Mutations in a minibinder against ThiS

The target was the thiamine biosynthesis protein ThiS from Poribacteria bacterium.

Target sequence: MLDSLNHKVILVKKKNITISINGKKQEISGNIDLLQLIGSLGFDPTKPGVAVAVNCEVVPQKMWSETRINPDSEIEIIHAVQGG

Starting binder sequence: SDELRDLIEEMADALGDGNIRDQVEALKDALDFLERHPDDIDDEIADAADEARDVIKEIEEQGATEETVRRLRRFIFRILAFFKRLLAEREAAQ

Predicted structure:
Amino acid sequence: MLDSLNHKVILVKKKNITISINGKKQEISGNIDLLQLIGSLGFDPTKPGVAVAVNCEVVPQKMWSETRINPDSEIEIIHAVQGG
Amino acid sequence: SDELRDLIEEMADALGDGNIRDQVEALKDALDFLERHPDDIDDEIADAADEARDVIKEIEEQGATEETVRRLRRFIFRILAFFKRLLAEREAAQ
């Protein structure tokens, strides 16, 4: 566990990465997972009705927290229409 | 519009929960809609629908594999995206 601090310093040094979300390029922290990204975009990850694909591969909701986001990833997010 | 909205919700829910049976049923419902509304689809979606029927048949006859599940989900996502666009166009025209 002595290297835990060094690993944290290395992770903090990672800069932002560029990804595409629904065809629009954005910069995000290189240290977040898909669940954190979806939440930061304002979607409630505990509710159904959001479908997400990363590089043309659909990711089920239960796998979002285990899905890392690489530079230049293409992310597509579809939110089912709620009334009104 | 109500049917299209219901199909969109069904497909998105099925992709989110990861249940293959729900995904096959959602895709079947979406494909039935496309058959009843041929004037609303382009060649790209028609081709995707044909391929989607093939993957459903493959799963029902031989069982699901990791590869056929990936293809199933990808077709649902493509058709879902198309339905979202179609719904938005219909609502903008009202």

All structures and binding changes described here were predicted by computation, not measured.

The first variant made the binder mutations D13->E/R70->V/R73->F/K84->R. In the starting parent, D13 and K84 hydrogen-bonded to the target backbone at G49 and H79, respectively, R70 formed a salt bridge with target E57, and R73 lay against target V58 and P60. The combination was predicted to be severely damaging. No reliable binding pose emerged, and no single mutation could be blamed.

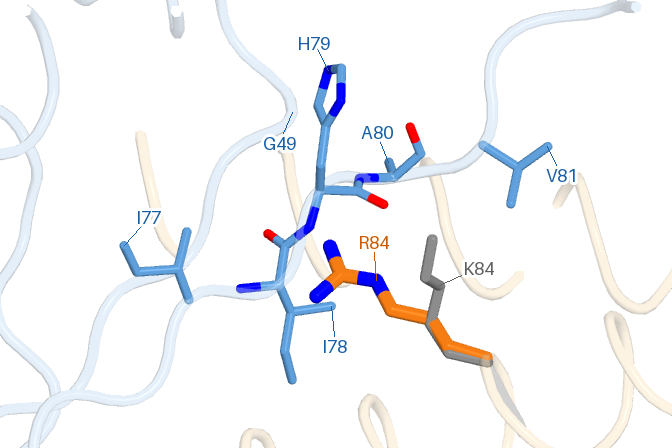
K84->R overlaid on the parent's pose, with the old side chain gray, the new one orange and target residues including I78, H79 and A80 blue. Dashes in these pictures mark polar contacts in a single prediction; the discussion ignores those that don't recur across predictions.

R74->N changed a helix 4 arginine that only grazed target C56 and V58. It was predicted to be tolerated, without gain, and the parent stayed. Asparagine brushed the same residues and E57, suggesting that the position contributed little in this parent.

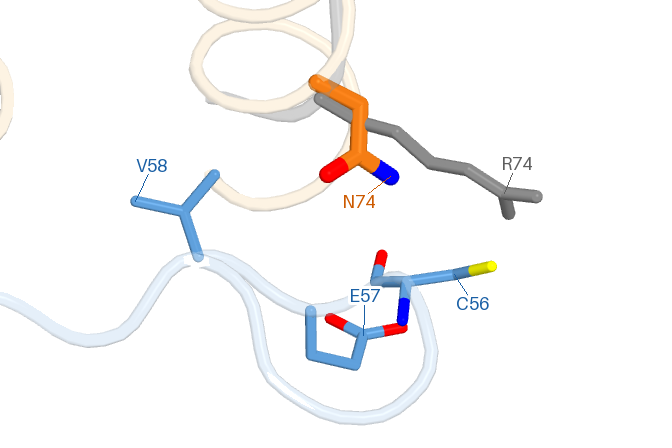
R74->N beside target C56, E57 and V58.

I76->A trimmed a helix 4 residue with no persistent target contact. This variant was expected to be a stronger binder and became the parent. Alanine made no lasting contact either, so direct interactions did not explain the gain.

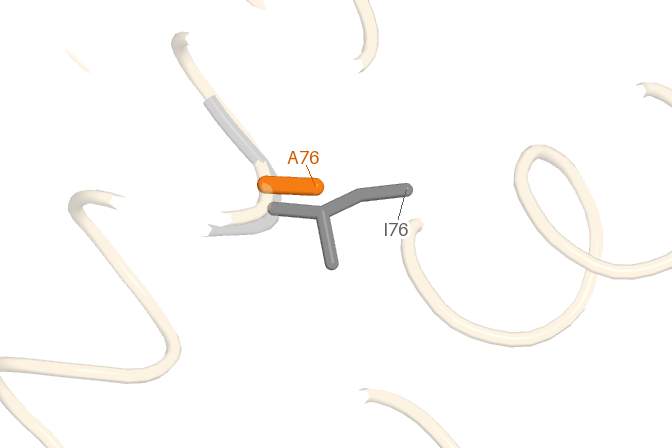
I76->A, with no target residue near enough to show.

In A12->E/D13->S/R73->K/R74->Y, the original A12 and D13 met target G49, R73 rested on target V58, and R74, in this parent, formed a salt bridge with target E57. A much weaker binder was predicted. The complex could not be modelled with confidence. Glutamate may have crowded G49, although it was never tested alone.

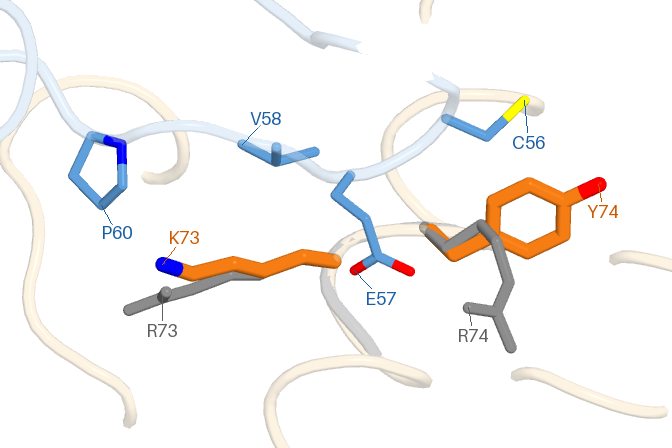
R74->Y and R73->K overlaid on the parent's pose near target E57, V58 and P60.

L80->M replaced the helix 4 leucine that leaned on I78, in a target strand. The prediction was for a far weaker binder. Methionine still reached I78, but binder K84 lost its hydrogen bond to target H79. Leucine's branched shape perhaps seated the helix better than a longer, flexible chain.

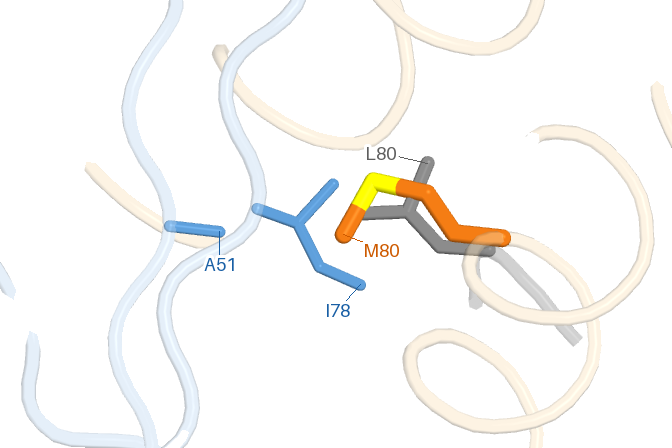
L80->M beside target A51 and I78.

Next came G16->N/R70->Q/F77->Q/L87->F. Binder G16 shared a backbone-to-backbone hydrogen bond with target Q61, R70 paired with target E57, and L87 touched target V81. Binder F77 covered target A51, V52, A53, V58, E76 and I78. The set was predicted to be highly damaging, and gave no dependable pose. A polar amide on that largely hydrophobic patch was one plausible cause.

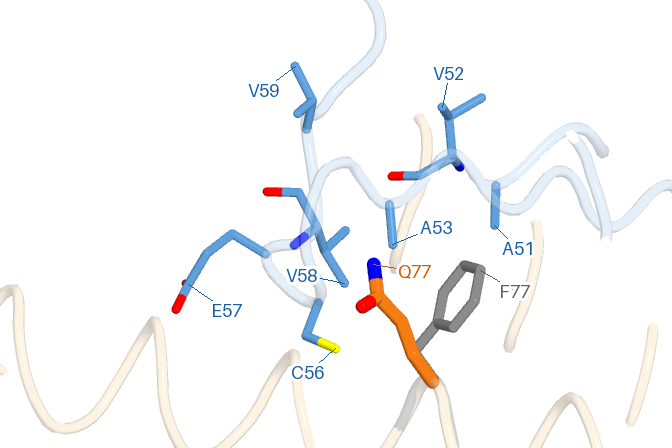
F77->Q overlaid on the parent's pose near target A51, V52, A53 and V58.

G16->Q alone put a side chain on the helix 1 glycine whose backbone bonded to target Q61. Binding was expected to be much weaker. The binder could not be placed reliably, possibly because such a close approach of two backbones left little room for glutamine.

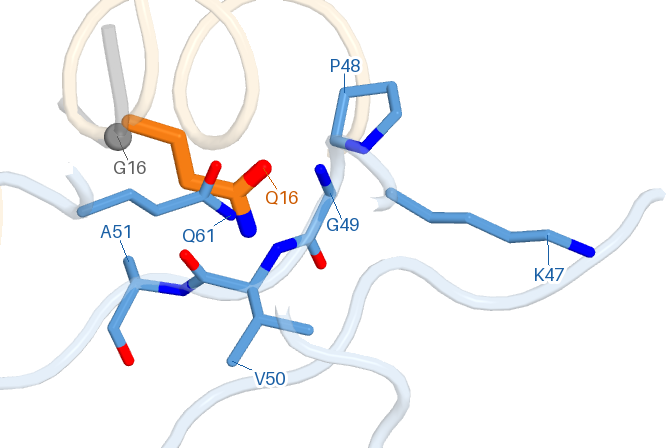
G16->Q overlaid on the parent's pose near target G49, V50 and Q61.

L80->F exchanged the leucine against target I78 for an aromatic residue. This was predicted to be very damaging, and the binding geometry became uncertain. Taken with the methionine result, it suggested that the site needed a particular shape as well as hydrophobicity.

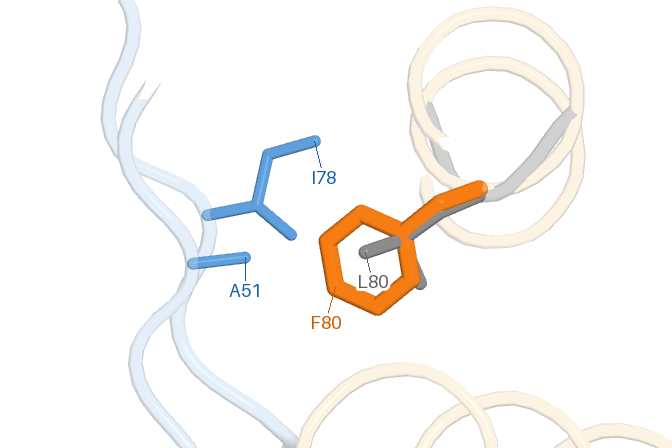
L80->F overlaid on the parent's pose near target A51 and I78.

E9->D/L15->M/R70->W/F77->L involved both contacting helices. E9 had skimmed target A80, L15 had met target A51 and V58, R70 had paired with target E57, and F77 had covered the hydrophobic patch. The variant was expected to bind far more weakly. It had no convincing pose. Leucine may have been too small to stand in for the ring, but the other mutations could also have contributed.

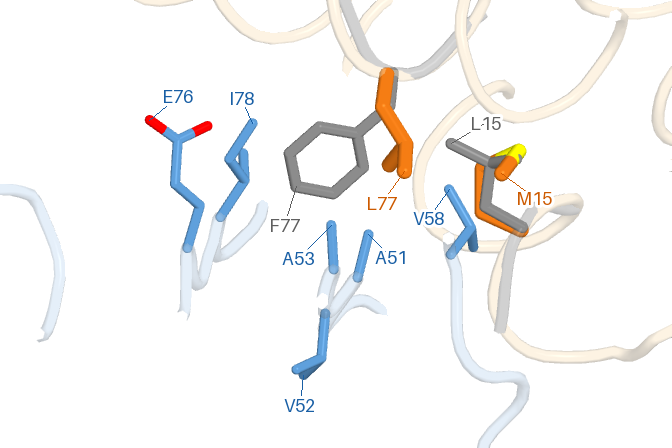
F77->L and L15->M overlaid on the parent's pose near target A51, A53, V58 and I78.

D13->T altered the aspartate that hydrogen-bonded to the backbone of target G49. Predicted to be advantageous, it was carried forward. Threonine kept the bond and added packing against target P48, probably because it offered this loop both a hydroxyl and a methyl group.

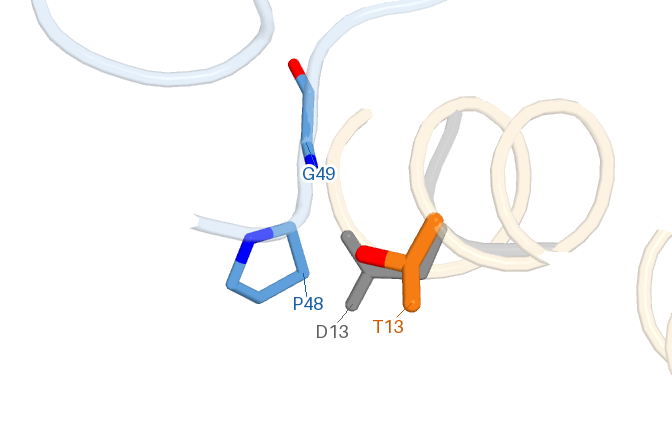
D13->T beside target P48 and G49.

I8->V/E9->A/D17->Q/A30->G followed. In the parent, I8 and E9 lay against target A80, D17 grazed target P60, and A30 in helix 2 had no stable target contact. A stronger binder was predicted, and all four mutations were kept. V8 still met A80, while A9 made only glancing contacts. Binder Q17 hydrogen-bonded to target Q61 and the K47 backbone, and packed against P48 and Q61. Its longer, neutral side chain may have helped, though its effect was not isolated.

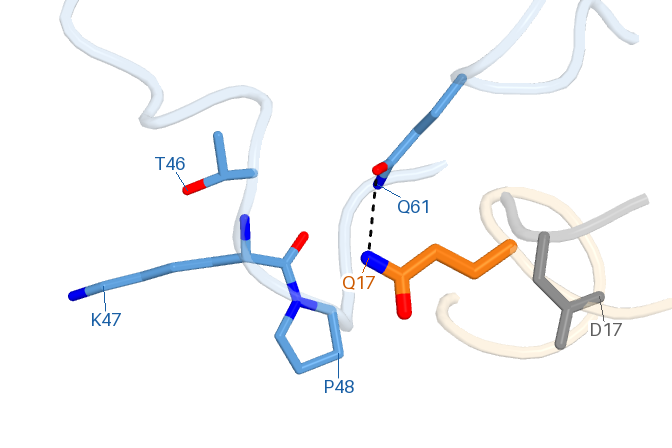
D17->Q beside target K47, P48 and Q61.

G16->Q was tried again in this parent, where the glycine still bonded to the backbone of target Q61. It was predicted to be strongly damaging. This time there was a pose, with Q16 hydrogen-bonding to Q61 and the target G49 backbone, but binder Q17 lost its hydrogen bonds and its packing on Q61. The added side chain apparently disrupted the close fit that glycine allowed.

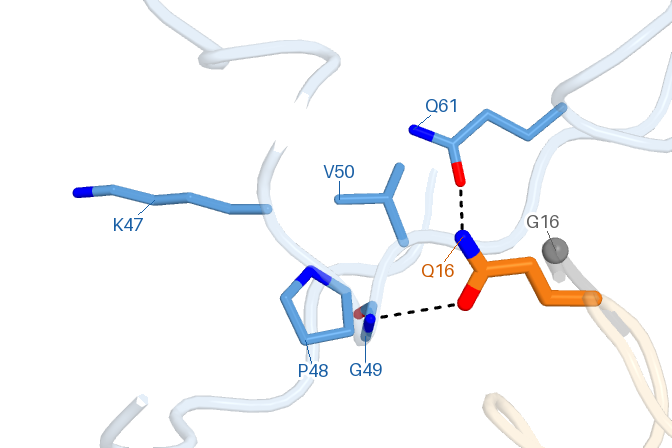
G16->Q beside target K47, G49 and Q61.

A9->F/Q23->E/D32->R/E67->D changed an alanine lightly touching target G49, A80 and Q82, plus three residues without sustained target contacts. The set was predicted to be advantageous and became the parent. F9 spread across target P48, G49, A80, V81 and Q82, and binder R5 reached target G83, while binder Q17 lost its hydrogen bonds and its packing on P48. A ring bridging two target loops seemed the likeliest explanation, but the other mutations may have mattered.

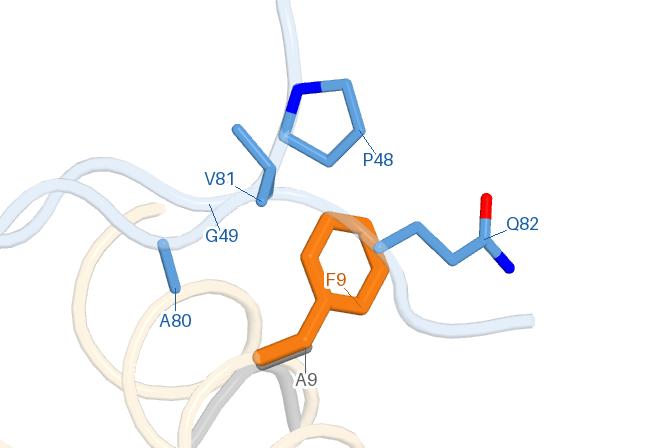
A9->F among target P48, G49, A80, V81 and Q82.

With R5->K/G18->Q/L80->F/A81->E, the residues replaced were R5 against target G83, G18 at the edge of target P60 and K62, L80 on target I78, and A81 just brushing I78. The expected result was a much weaker binder, with no trustworthy pose. L80->F had been damaging alone and might have sufficed here.

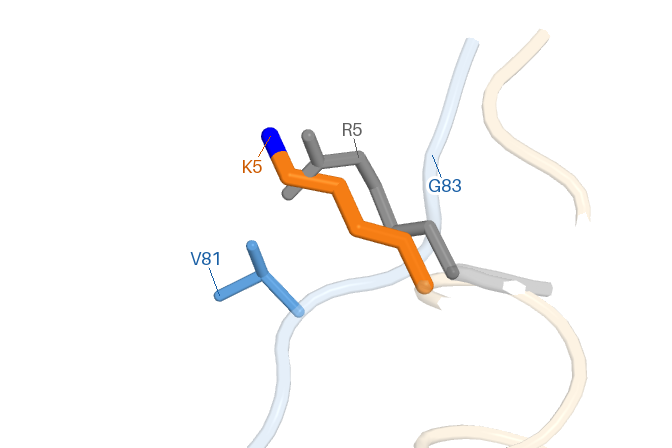
R5->K near target V81 and G83.

L80->K substituted a charged residue for the leucine on target I78. It was predicted to be severely damaging. No well-defined complex was obtained, consistent with the cost of burying a charge and again losing leucine's shape.

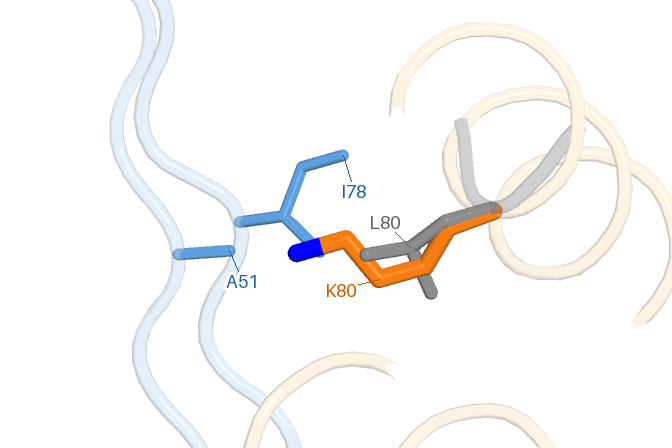
L80->K overlaid on the parent's pose near target A51 and I78.

Before R5->M/L15->M/R70->E/K84->S, binder R5 touched target G83, L15 met target V58, and R70 by now only skimmed target E57. Binder K84 lay along target I78 and bonded to the H79 backbone. The variant was expected to be a weaker binder and was dropped. Both methionines preserved packing, with M15 adding target A51, but E70 had no regular contact and S84 scarcely reached I78. Lost packing at 84, or repulsion between E70 and E57, could have been responsible.

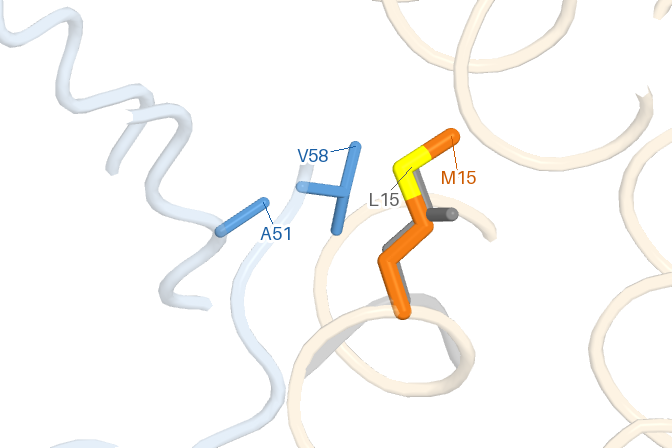
L15->M beside target A51 and V58.

R73->S shortened the arginine resting on target V58. The mutation was predicted to be tolerated, leaving the parent unchanged. Serine still contacted V58, so neither length nor charge appeared essential there.

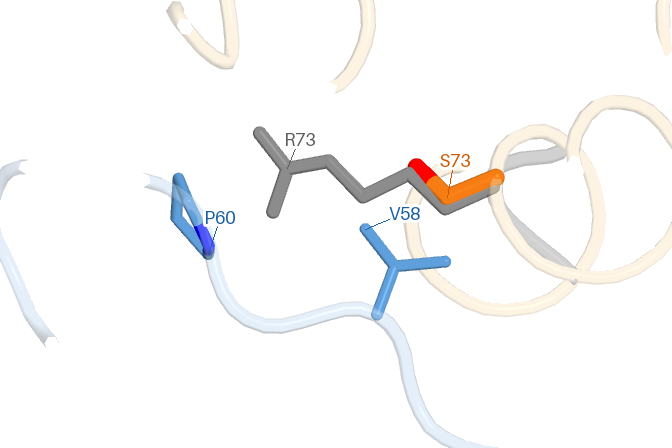
R73->S beside target V58 and P60.

Q17->N removed a methylene from a glutamine that now only grazed target P60. Predicted binding stayed about level, and glutamine was retained. Asparagine made marginal contacts with target P60, Q61 and K62, suggesting that the position had become peripheral.

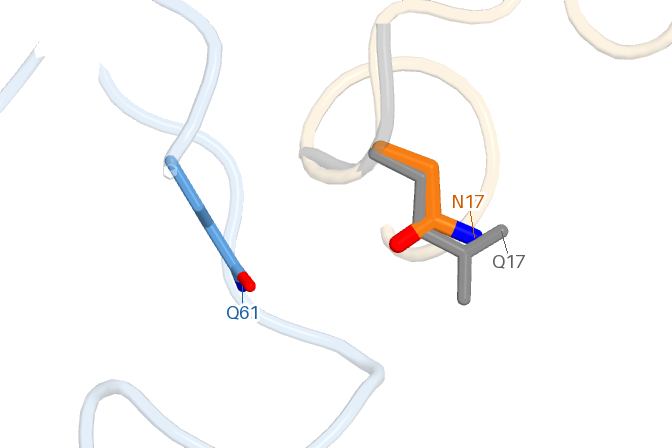
Q17->N beside target Q61.

K84->M replaced the lysine that packed along target I78 and hydrogen-bonded to the H79 backbone. It was predicted to be tolerated, with no advantage, and was not adopted. Methionine lost the bond but contacted target I78 and A80, while binder L15 gained target A51. Nonpolar packing apparently made up for the hydrogen bond.

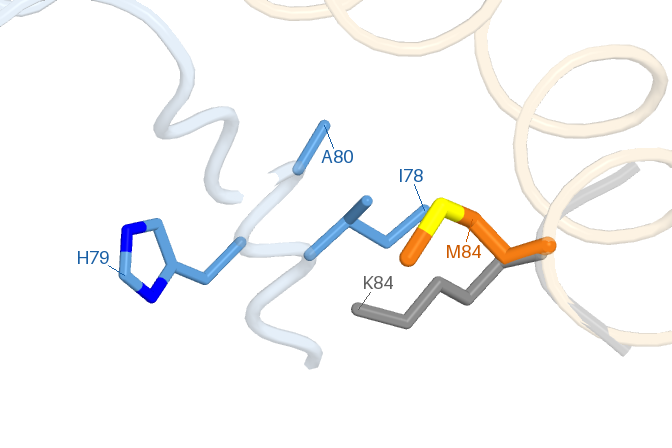
K84->M beside target I78, H79 and A80.

The best design overall carried I8->V/E9->F/D13->T/D17->Q/Q23->E/A30->G/D32->R/E67->D/I76->A and was expected to be a far stronger binder than the starting design.

Final binder sequence: SDELRDLVFEMATALGQGNIRDEVEALKDGLRFLERHPDDIDDEIADAADEARDVIKEIEEQGATEDTVRRLRRFAFRILAFFKRLLAEREAAQ

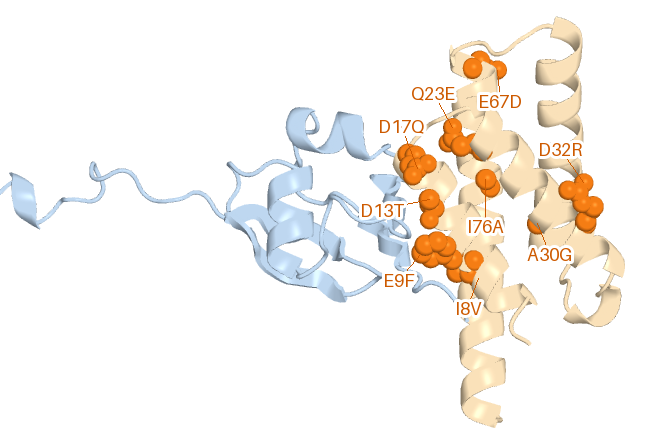
The final complex, with the target pale blue, the binder pale orange and side chains that differ from the start as orange spheres.

The predictions favored a binder that covered the target's hydrophobic strand surface with helix 4 and engaged the neighboring loops with helix 1. On helix 4, that meant F77 over the patch around target A51, V58 and I78, although F77 was only ever changed alongside other residues. It also meant leucine at 80 and a long side chain, lysine or methionine, at 84. On helix 1, they favored threonine at 13 against target P48 and G49, and glycine at 16 beside target Q61. Phenylalanine at 9, bridging the loops, belonged to a favorable set, and nonpolar V8, A12 and L15 completed the packing.

Binder positions 17, 73 and 74 each accepted a smaller polar residue in the parent tested. The predictions argued against methionine, phenylalanine or lysine at 80 and glutamine at 16, and, less certainly, against giving up the ring at 77 or shortening 84 to serine.